User: The target is a heme-binding protein, and the binder is a 63-residue minibinder.

Target sequence: MAETRSVFYSSPTAPQRVAPTSKTPENTMQNRLATIAAFTLSLIATAASAEGVRTEKNISLDLATQIAAQTVATCTANGYAVTATVVDRAGTVRAVQRADNAGPHTLEASRLKAYTSASAKNTTLAMMEGAQKNPAAANLVNIPGYLLLGGGVPVKVGNEVIGAVGVGGAPGGHLDEQCAVAGIAKVQDLLK

Starting binder: SLSLDELRARLREKFGSDEEFEAARQQFRLLYGPDSDYAKQFGFNLTEEEFDRKFANFYLDNQ

A model of the two together, with the target as the first chain:
């Protein structure tokens, strides 16, 4: 009878080495796991929603009108009769102001400079310089609607281009550009 | 040829206030500063002095 030892010693009192009943720590572990899971789900949901629809800033009519007016006023103070055309982020005209005695060619020139600047997100003076120095960029002038003459300036909020200004009529594209930069600067508080 | 202080003094006559001056300087930095598409296109790494000279010459040099 090999198991006689276990009959008496194992049955009654000696094996009561059972761990004590504790109520204290079980809730803490479940709470931390639930907290981690909630954070994880939030991060995943936020990332998934960011790719379906884009929000883009665009220039308003009021901002475009003020930029056109300030640009023309700046060039007038400098002695130049110009046209300023302001386009939205898609290159569509939002405002035009033509100074007295600005040549009729300045209407289309200012529009094309604004379109080019909005499309390429750069000044048309920088694009002209790039096309002259880099053979890979030389054919940018052949894109329909592009005009690589100084006077096109993007309008930015932070790094986002929301539209552009084009200026024609000063006796040099850099002078056209000066008017646009100053005109935008005068309404900088509206660029939010 | 002109010092930065001389350029700055002449440039201030072109602007009606310090606020207008700084606004124009900020717009020029967006277009031509070190993080601009212009700087990337030409590989420029302008010091602040070189940038301030470029900004002043943009408004003062009518060539």

What does the site look like?

Model: It includes a target helix bearing Glu177, Gln178, Ala185 and Gln188, a strand with Val153 and Pro154, and a stretch running from Thr123 in a loop to Ala126 and Glu129 in another helix. All structures and binding outcomes here are computed, not measured. Each mutant is made from, and compared with, the best binder so far, called the working design.

User: How does binding shift, if at all, with phenylalanine 58 to tyrosine?

Model: It is predicted to shift upward, and this mutant becomes the working design. In the binder's fourth helix, Phe58 rests against target Glu177, Gln178 and Val181, with a backbone hydrogen bond to Gln178. Tyrosine gives up the Val181 contact, keeps the rest and adds a hydrogen bond to Glu177. Pairing its hydroxyl with that carboxylate probably explains the gain.

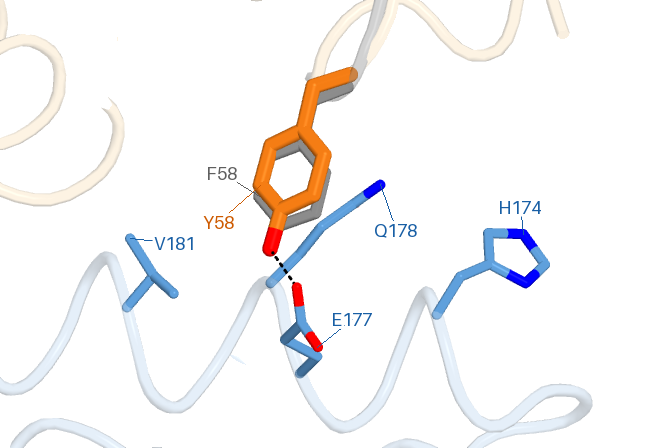
Phenylalanine 58 (gray) to tyrosine (orange), with target Glu177, Gln178 and Val181 in blue. Here and below, any dashes link polar atoms that lie close in one sampled model; the text counts only contacts that most of the models share.

User: What happens if we go with leucine 31 to arginine?

Model: Predicted binding gets much weaker, so leucine stays. Leu31, in the binder's second helix, nestles against target Thr123, Val153 and Pro154. The arginine mutant cannot be placed reliably, but a long, charged side chain seems ill suited to this largely nonpolar patch.

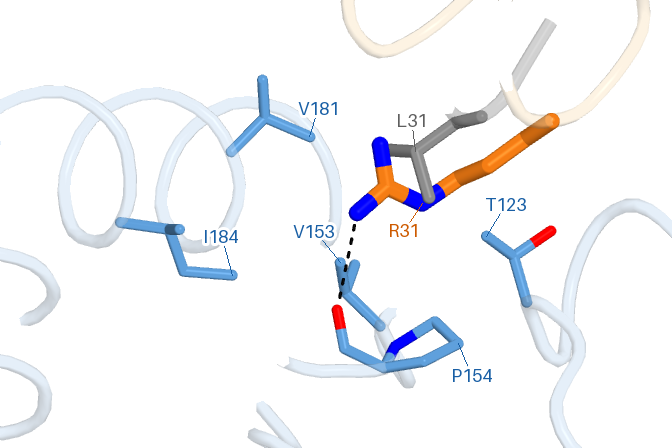
Leucine 31 to arginine, beside target Thr123, Val153 and Pro154.

User: Would leucine 31 to lysine tighten or loosen the grip?

Model: Loosen it greatly, the prediction says, so it is dropped. No dependable pose emerges. Lysine has a hydrocarbon stem, but reaching target Val153 and Pro154 as leucine does might mean pulling its charged tip out of water.

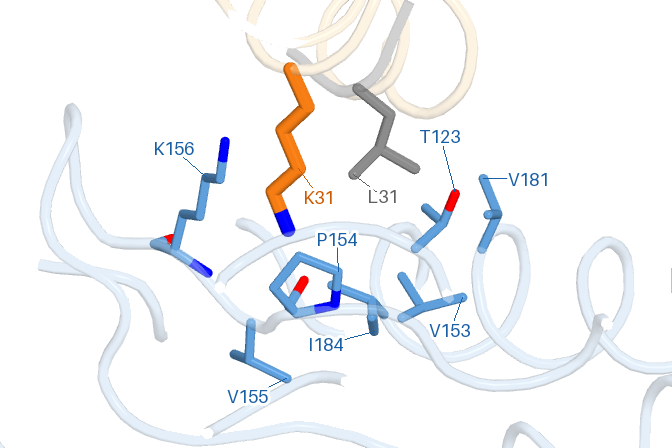
Leucine 31 to lysine, overlaid on the earlier pose near target Thr123, Val153 and Pro154.

User: Give me the expected outcome of tyrosine 32 to glutamine.

Model: Binding is likely much impaired, and tyrosine remains. Also in the binder's second helix, Tyr32 both packs against and hydrogen-bonds to target Thr123 and Glu177. Glutamine's placement is uncertain. It can form hydrogen bonds, but may lack the reach and flat surface needed here.

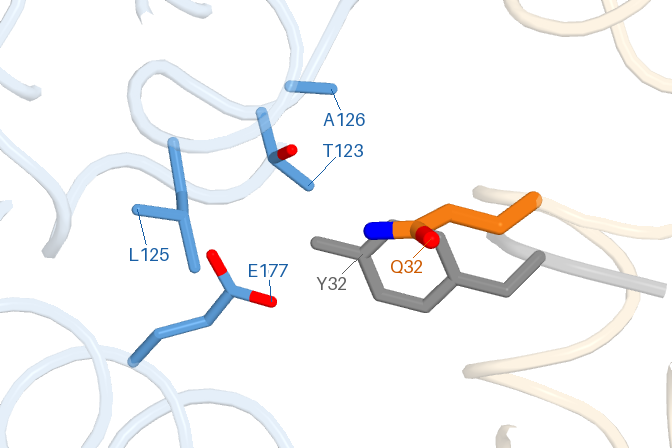
Tyrosine 32 to glutamine, with target Thr123, Leu125, Ala126 and Glu177.

User: Where does tyrosine 38 to phenylalanine land relative to the working design?

Model: Below it in predicted binding, so it is not kept. From the binder's third helix, Tyr38 lies on target Ala126 and hydrogen-bonds to Glu129. Phenylalanine lacks the hydroxyl for that bond, a plausible cause, although the mutant's modelled position is too uncertain to confirm it.

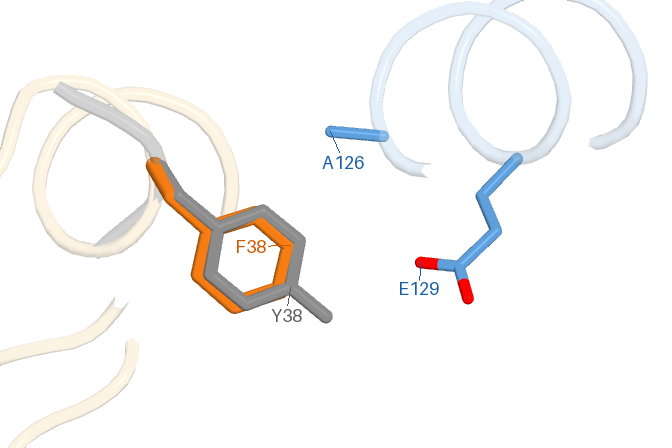
Tyrosine 38 to phenylalanine, superimposed on the earlier pose beside target Ala126 and Glu129.

User: Does leucine 31 to glutamate shift binding either way?

Model: The prediction shifts sharply downward, and leucine stays. Its contacts with target Thr123, Val153 and Pro154 give way to no clear arrangement. With both positive and negative replacements faring badly, this patch appears to want a hydrophobic partner.

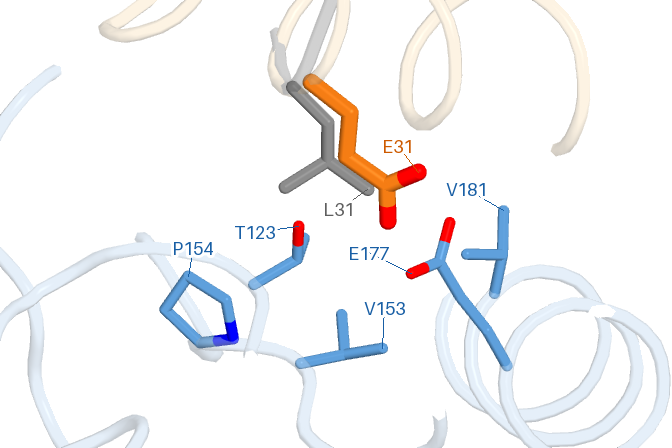
Leucine 31 to glutamate, laid onto the earlier pose near target Thr123, Val153 and Pro154.

User: What happens with tyrosine 32 to tryptophan?

Model: Computed binding gets far weaker, leaving the working design unchanged. There is no trustworthy pose to inspect. Tryptophan is still aromatic, but its larger ring system and differently placed donor may not fit target Thr123 and Glu177 as tyrosine does.

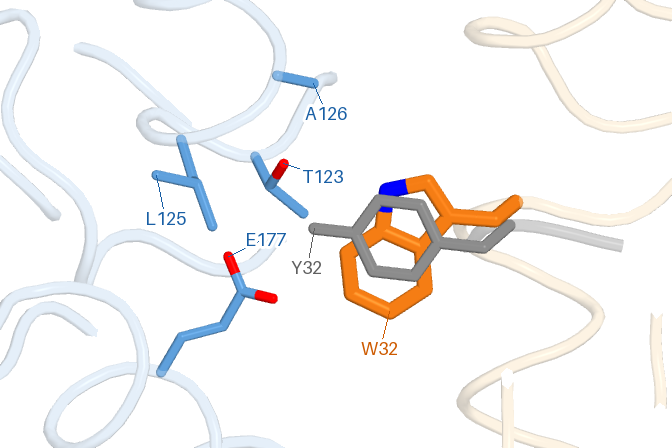
Tyrosine 32 to tryptophan, near target Thr123 and Glu177.

User: Would glutamine 27 to methionine, together with leucine 30 to alanine, tighten or loosen the grip?

Model: They are predicted to loosen it, and neither is kept. Both sit in the binder's second helix. Gln27 leans on target Ile184 and Ala185 and hydrogen-bonds to Gln188, while binder Leu30 only grazes target Lys156 and Gly158. Losing the amide could matter, but the new contacts are unresolved and the substitutions' effects cannot be separated.

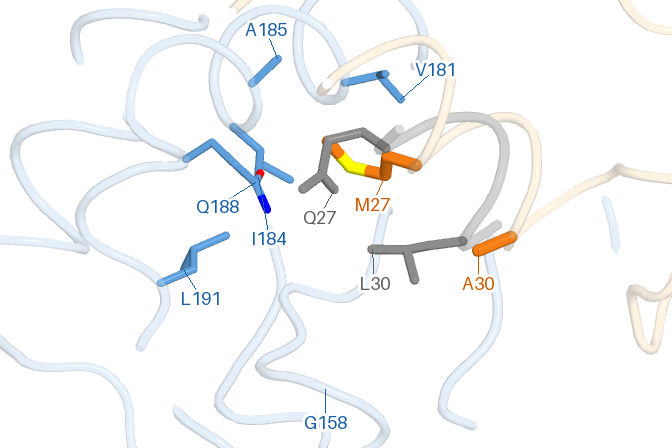
Glutamine 27 to methionine and leucine 30 to alanine, with target Gly158, Ile184, Ala185 and Gln188.

User: What is the expected outcome of tyrosine 58 to glutamine?

Model: Likely comparable to the working design, which keeps tyrosine. Glutamine loses the ring's packing but preserves the hydrogen bond to target Glu177 and the backbone bond to Gln178. Elsewhere, binder Leu30 gains a backbone hydrogen bond to target Lys156, while binder Tyr38 and Phe42 lose their contacts with target Glu129. Since tyrosine and glutamine both bond to Glu177 and phenylalanine does not, that bond seems more important than the ring.

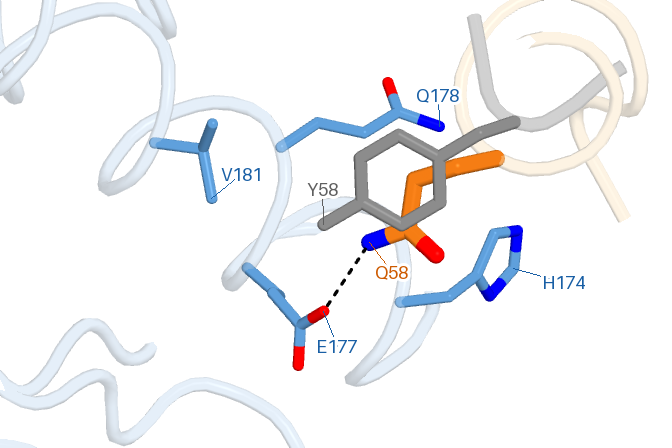
Tyrosine 58 to glutamine, beside target Glu177 and Gln178.

User: Where does glutamine 27 to phenylalanine land?

Model: Below the working design, as modelled, so it is set aside. Its docking is uncertain. A ring might cover target Ile184 and Ala185, but it is bulkier than glutamine and cannot replace the hydrogen bond to Gln188.

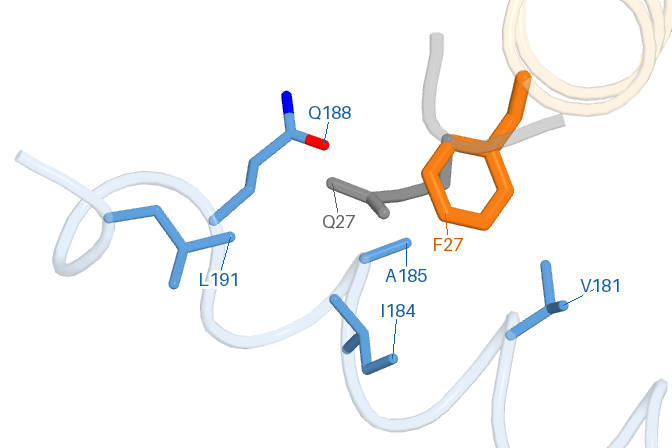
Glutamine 27 to phenylalanine, near target Ile184, Ala185 and Gln188.

User: How does binding shift with tyrosine 32 to glutamate?

Model: Steeply downward in the prediction, so tyrosine stays. No reliable geometry is available, but the substitution removes the ring lying against target Thr123 and Glu177, and its negative charge could repel Glu177.

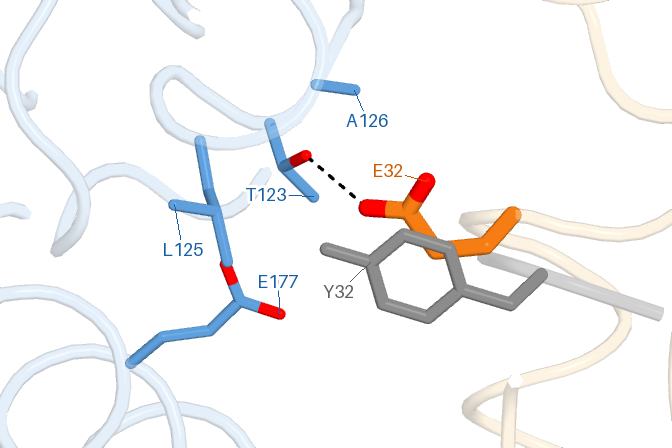
Tyrosine 32 to glutamate, with target Thr123 and Glu177.

User: What happens if we take tyrosine 32 to arginine?

Model: Binding is expected to weaken, and the mutant is passed over. The loss is smaller than with glutamine, tryptophan or glutamate. Attraction to target Glu177 may partly offset the loss of tyrosine's contacts, though without a settled pose a salt bridge is only conjecture.

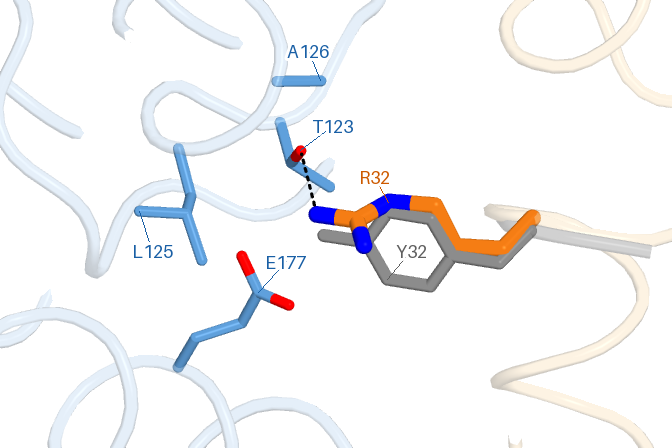
Tyrosine 32 to arginine, among target Thr123, Leu125, Ala126 and Glu177.

User: Would glutamine 27 to isoleucine plus tyrosine 32 to phenylalanine tighten or loosen the hold?

Model: Loosen it considerably, by prediction, so neither carries forward. The pair removes the polar groups that bond to target Gln188, Thr123 and Glu177, and the binder has no well-defined placement. Those bonds may be important, but this mutant cannot show which substitution costs more.

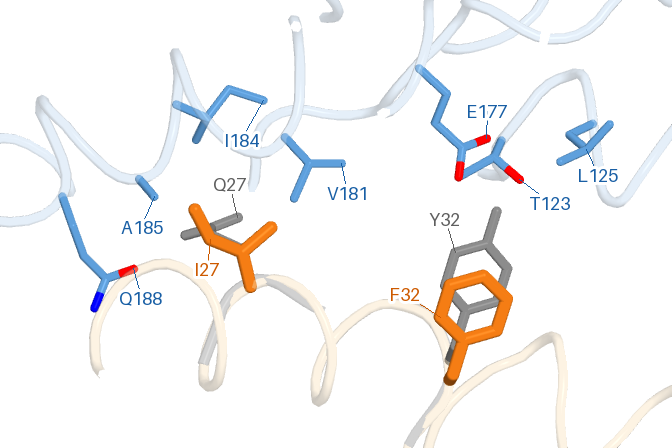
Glutamine 27 to isoleucine and tyrosine 32 to phenylalanine, overlaid on the earlier pose with target Thr123, Glu177 and Gln188.

User: Give me the expected outcome of alanine 24 to valine with phenylalanine 42 to asparagine.

Model: Binding is predicted to improve greatly, and both enter the working design. In the binder's second helix, Ala24 only brushes target Val181 and Ala185, whereas valine sits against Ala182 and Ala185. In its third helix, Phe42 contacts target Glu129 and Gly130, whereas asparagine makes no lasting contact. Valine plausibly fills space over the small alanines, but the binder also repositions, and neither substitution can take sole credit.

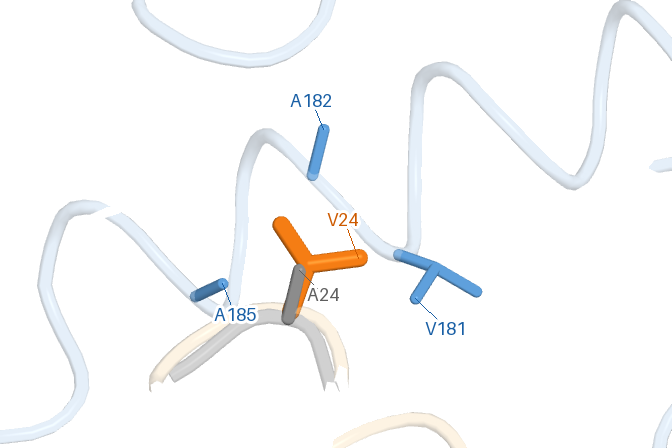
Alanine 24 to valine, beside target Val181, Ala182 and Ala185.

User: Where does tyrosine 32 to tryptophan with tyrosine 59 to isoleucine land?

Model: Far below the working design in computed binding, so both are dropped. Tryptophan still touches target Thr123 and Glu177, but without tyrosine's hydrogen bonds. In the binder's fourth helix, Tyr59 rests on target Gln178, which isoleucine hardly reaches. The pose moves, and binder Gln41 loses its hydrogen bond to target Asn122. Tryptophan's earlier result suggests it contributes to the loss, while isoleucine's share is unknown.

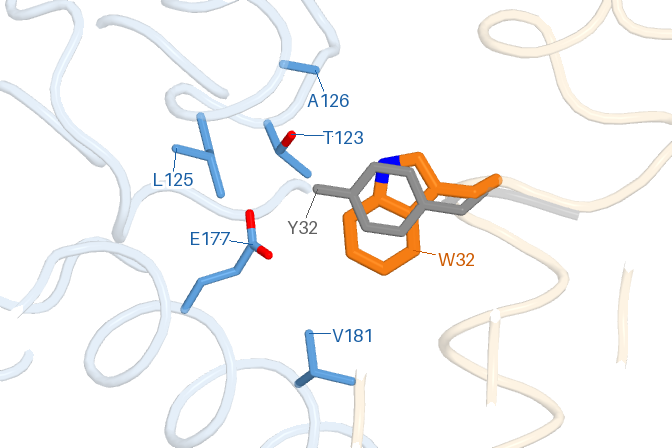
Tyrosine 32 to tryptophan, with target Thr123, Glu177 and Val181.

User: How does binding shift with glutamate 20 to histidine and tyrosine 32 to threonine?

Model: It is modelled to shift far downward, and neither is retained. Glu20, in the binder's second helix, forms a salt bridge with target Lys186. Histidine instead lies against Ala182, Ala185 and Lys186, and binder Tyr59 gains a hydrogen bond to the backbone of target Gln178. Threonine, much shorter than tyrosine, loses hold of target Thr123 and Glu177. That is the likelier cause, given the other mutants at position 32, but histidine's effect is not isolated.

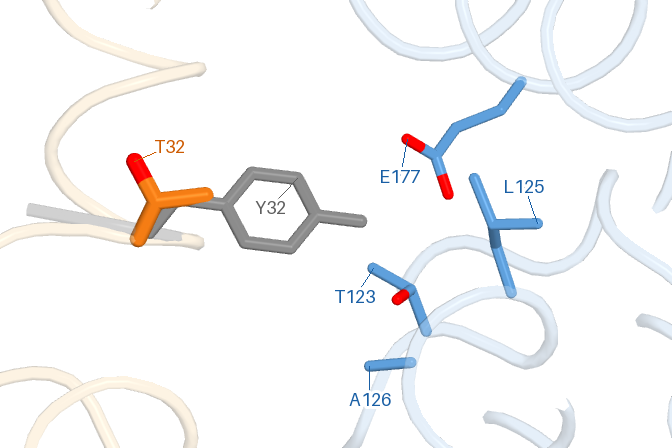
Tyrosine 32 to threonine, near target Thr123 and Glu177.

User: What happens with glutamate 20 to tyrosine?

Model: Predicted binding improves greatly, making this the working design. In place of the salt bridge, tyrosine spreads over target Ala182, Ala185 and Lys186 and hydrogen-bonds to the Ala182 backbone. Binder Tyr59 gains hydrogen bonds to the target backbone at Gln178 and Ala182, while binder Gln41 loses its bond to target Asn122. The small alanines probably leave room for a ring to approach the helix, which may be worth more than the charge pair.

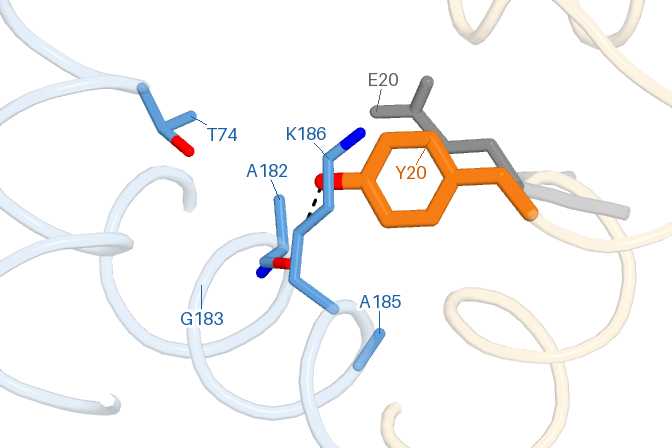
Glutamate 20 to tyrosine, beside target Ala182, Ala185 and Lys186.

User: Would glutamine 27 to methionine alone tighten or loosen the grip?

Model: Loosen it markedly, according to the prediction, so glutamine stays. The mutant's contacts cannot be assigned with confidence. Methionine is similar in length and might still reach target Ile184 and Ala185, but it lacks the amide that bonds to Gln188. A need for that amide would also fit the phenylalanine and isoleucine mutants.

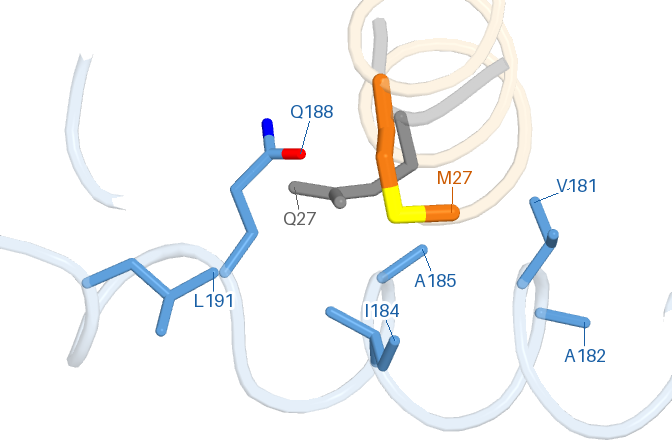
Glutamine 27 to methionine, superimposed on the earlier pose near target Ile184, Ala185 and Gln188.

User: Which design ranks highest overall?

Model: The one combining glutamate 20 to tyrosine, alanine 24 to valine, phenylalanine 42 to asparagine and phenylalanine 58 to tyrosine. It is predicted to bind far better than the starting binder, and its interface is modelled with confidence.

Its sequence: SLSLDELRARLREKFGSDEYFEAVRQQFRLLYGPDSDYAKQNGFNLTEEEFDRKFANYYLDNQ

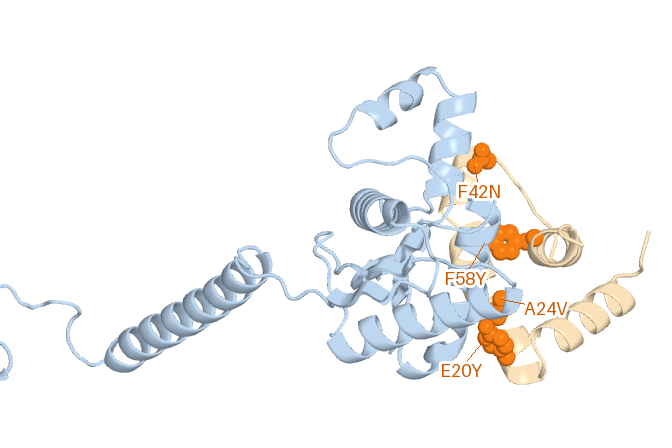
The whole final complex, with the target pale blue, the binder pale orange and side chains that differ from the start as orange spheres.

User: What does this target want from a binder?

Model: The predictions favor close packing combined with well-placed hydrogen bonds, much of it from the binder's second helix. There, Tyr20 and Val24 cover target Ala182 and Ala185, although valine's benefit is seen only together with binder Asn42. Position 27 favors an amide for target Gln188, position 31 a hydrophobic leucine for target Val153 and Pro154, and position 32 a tyrosine, whose ring and hydroxyl engage target Thr123 and Glu177.

From the other helices, the predictions favor Tyr38, with its hydroxyl toward target Glu129, and a hydrogen-bond donor at 58, either tyrosine or glutamine, for target Glu177. Binder Tyr59 and Asn62 also engage target Gln178, though neither is varied alone.

They argue against a charge at 31, nonpolar replacements at 27, removing the hydroxyl at 38 or 58 by using phenylalanine, and exchanging Tyr32, even for another aromatic residue.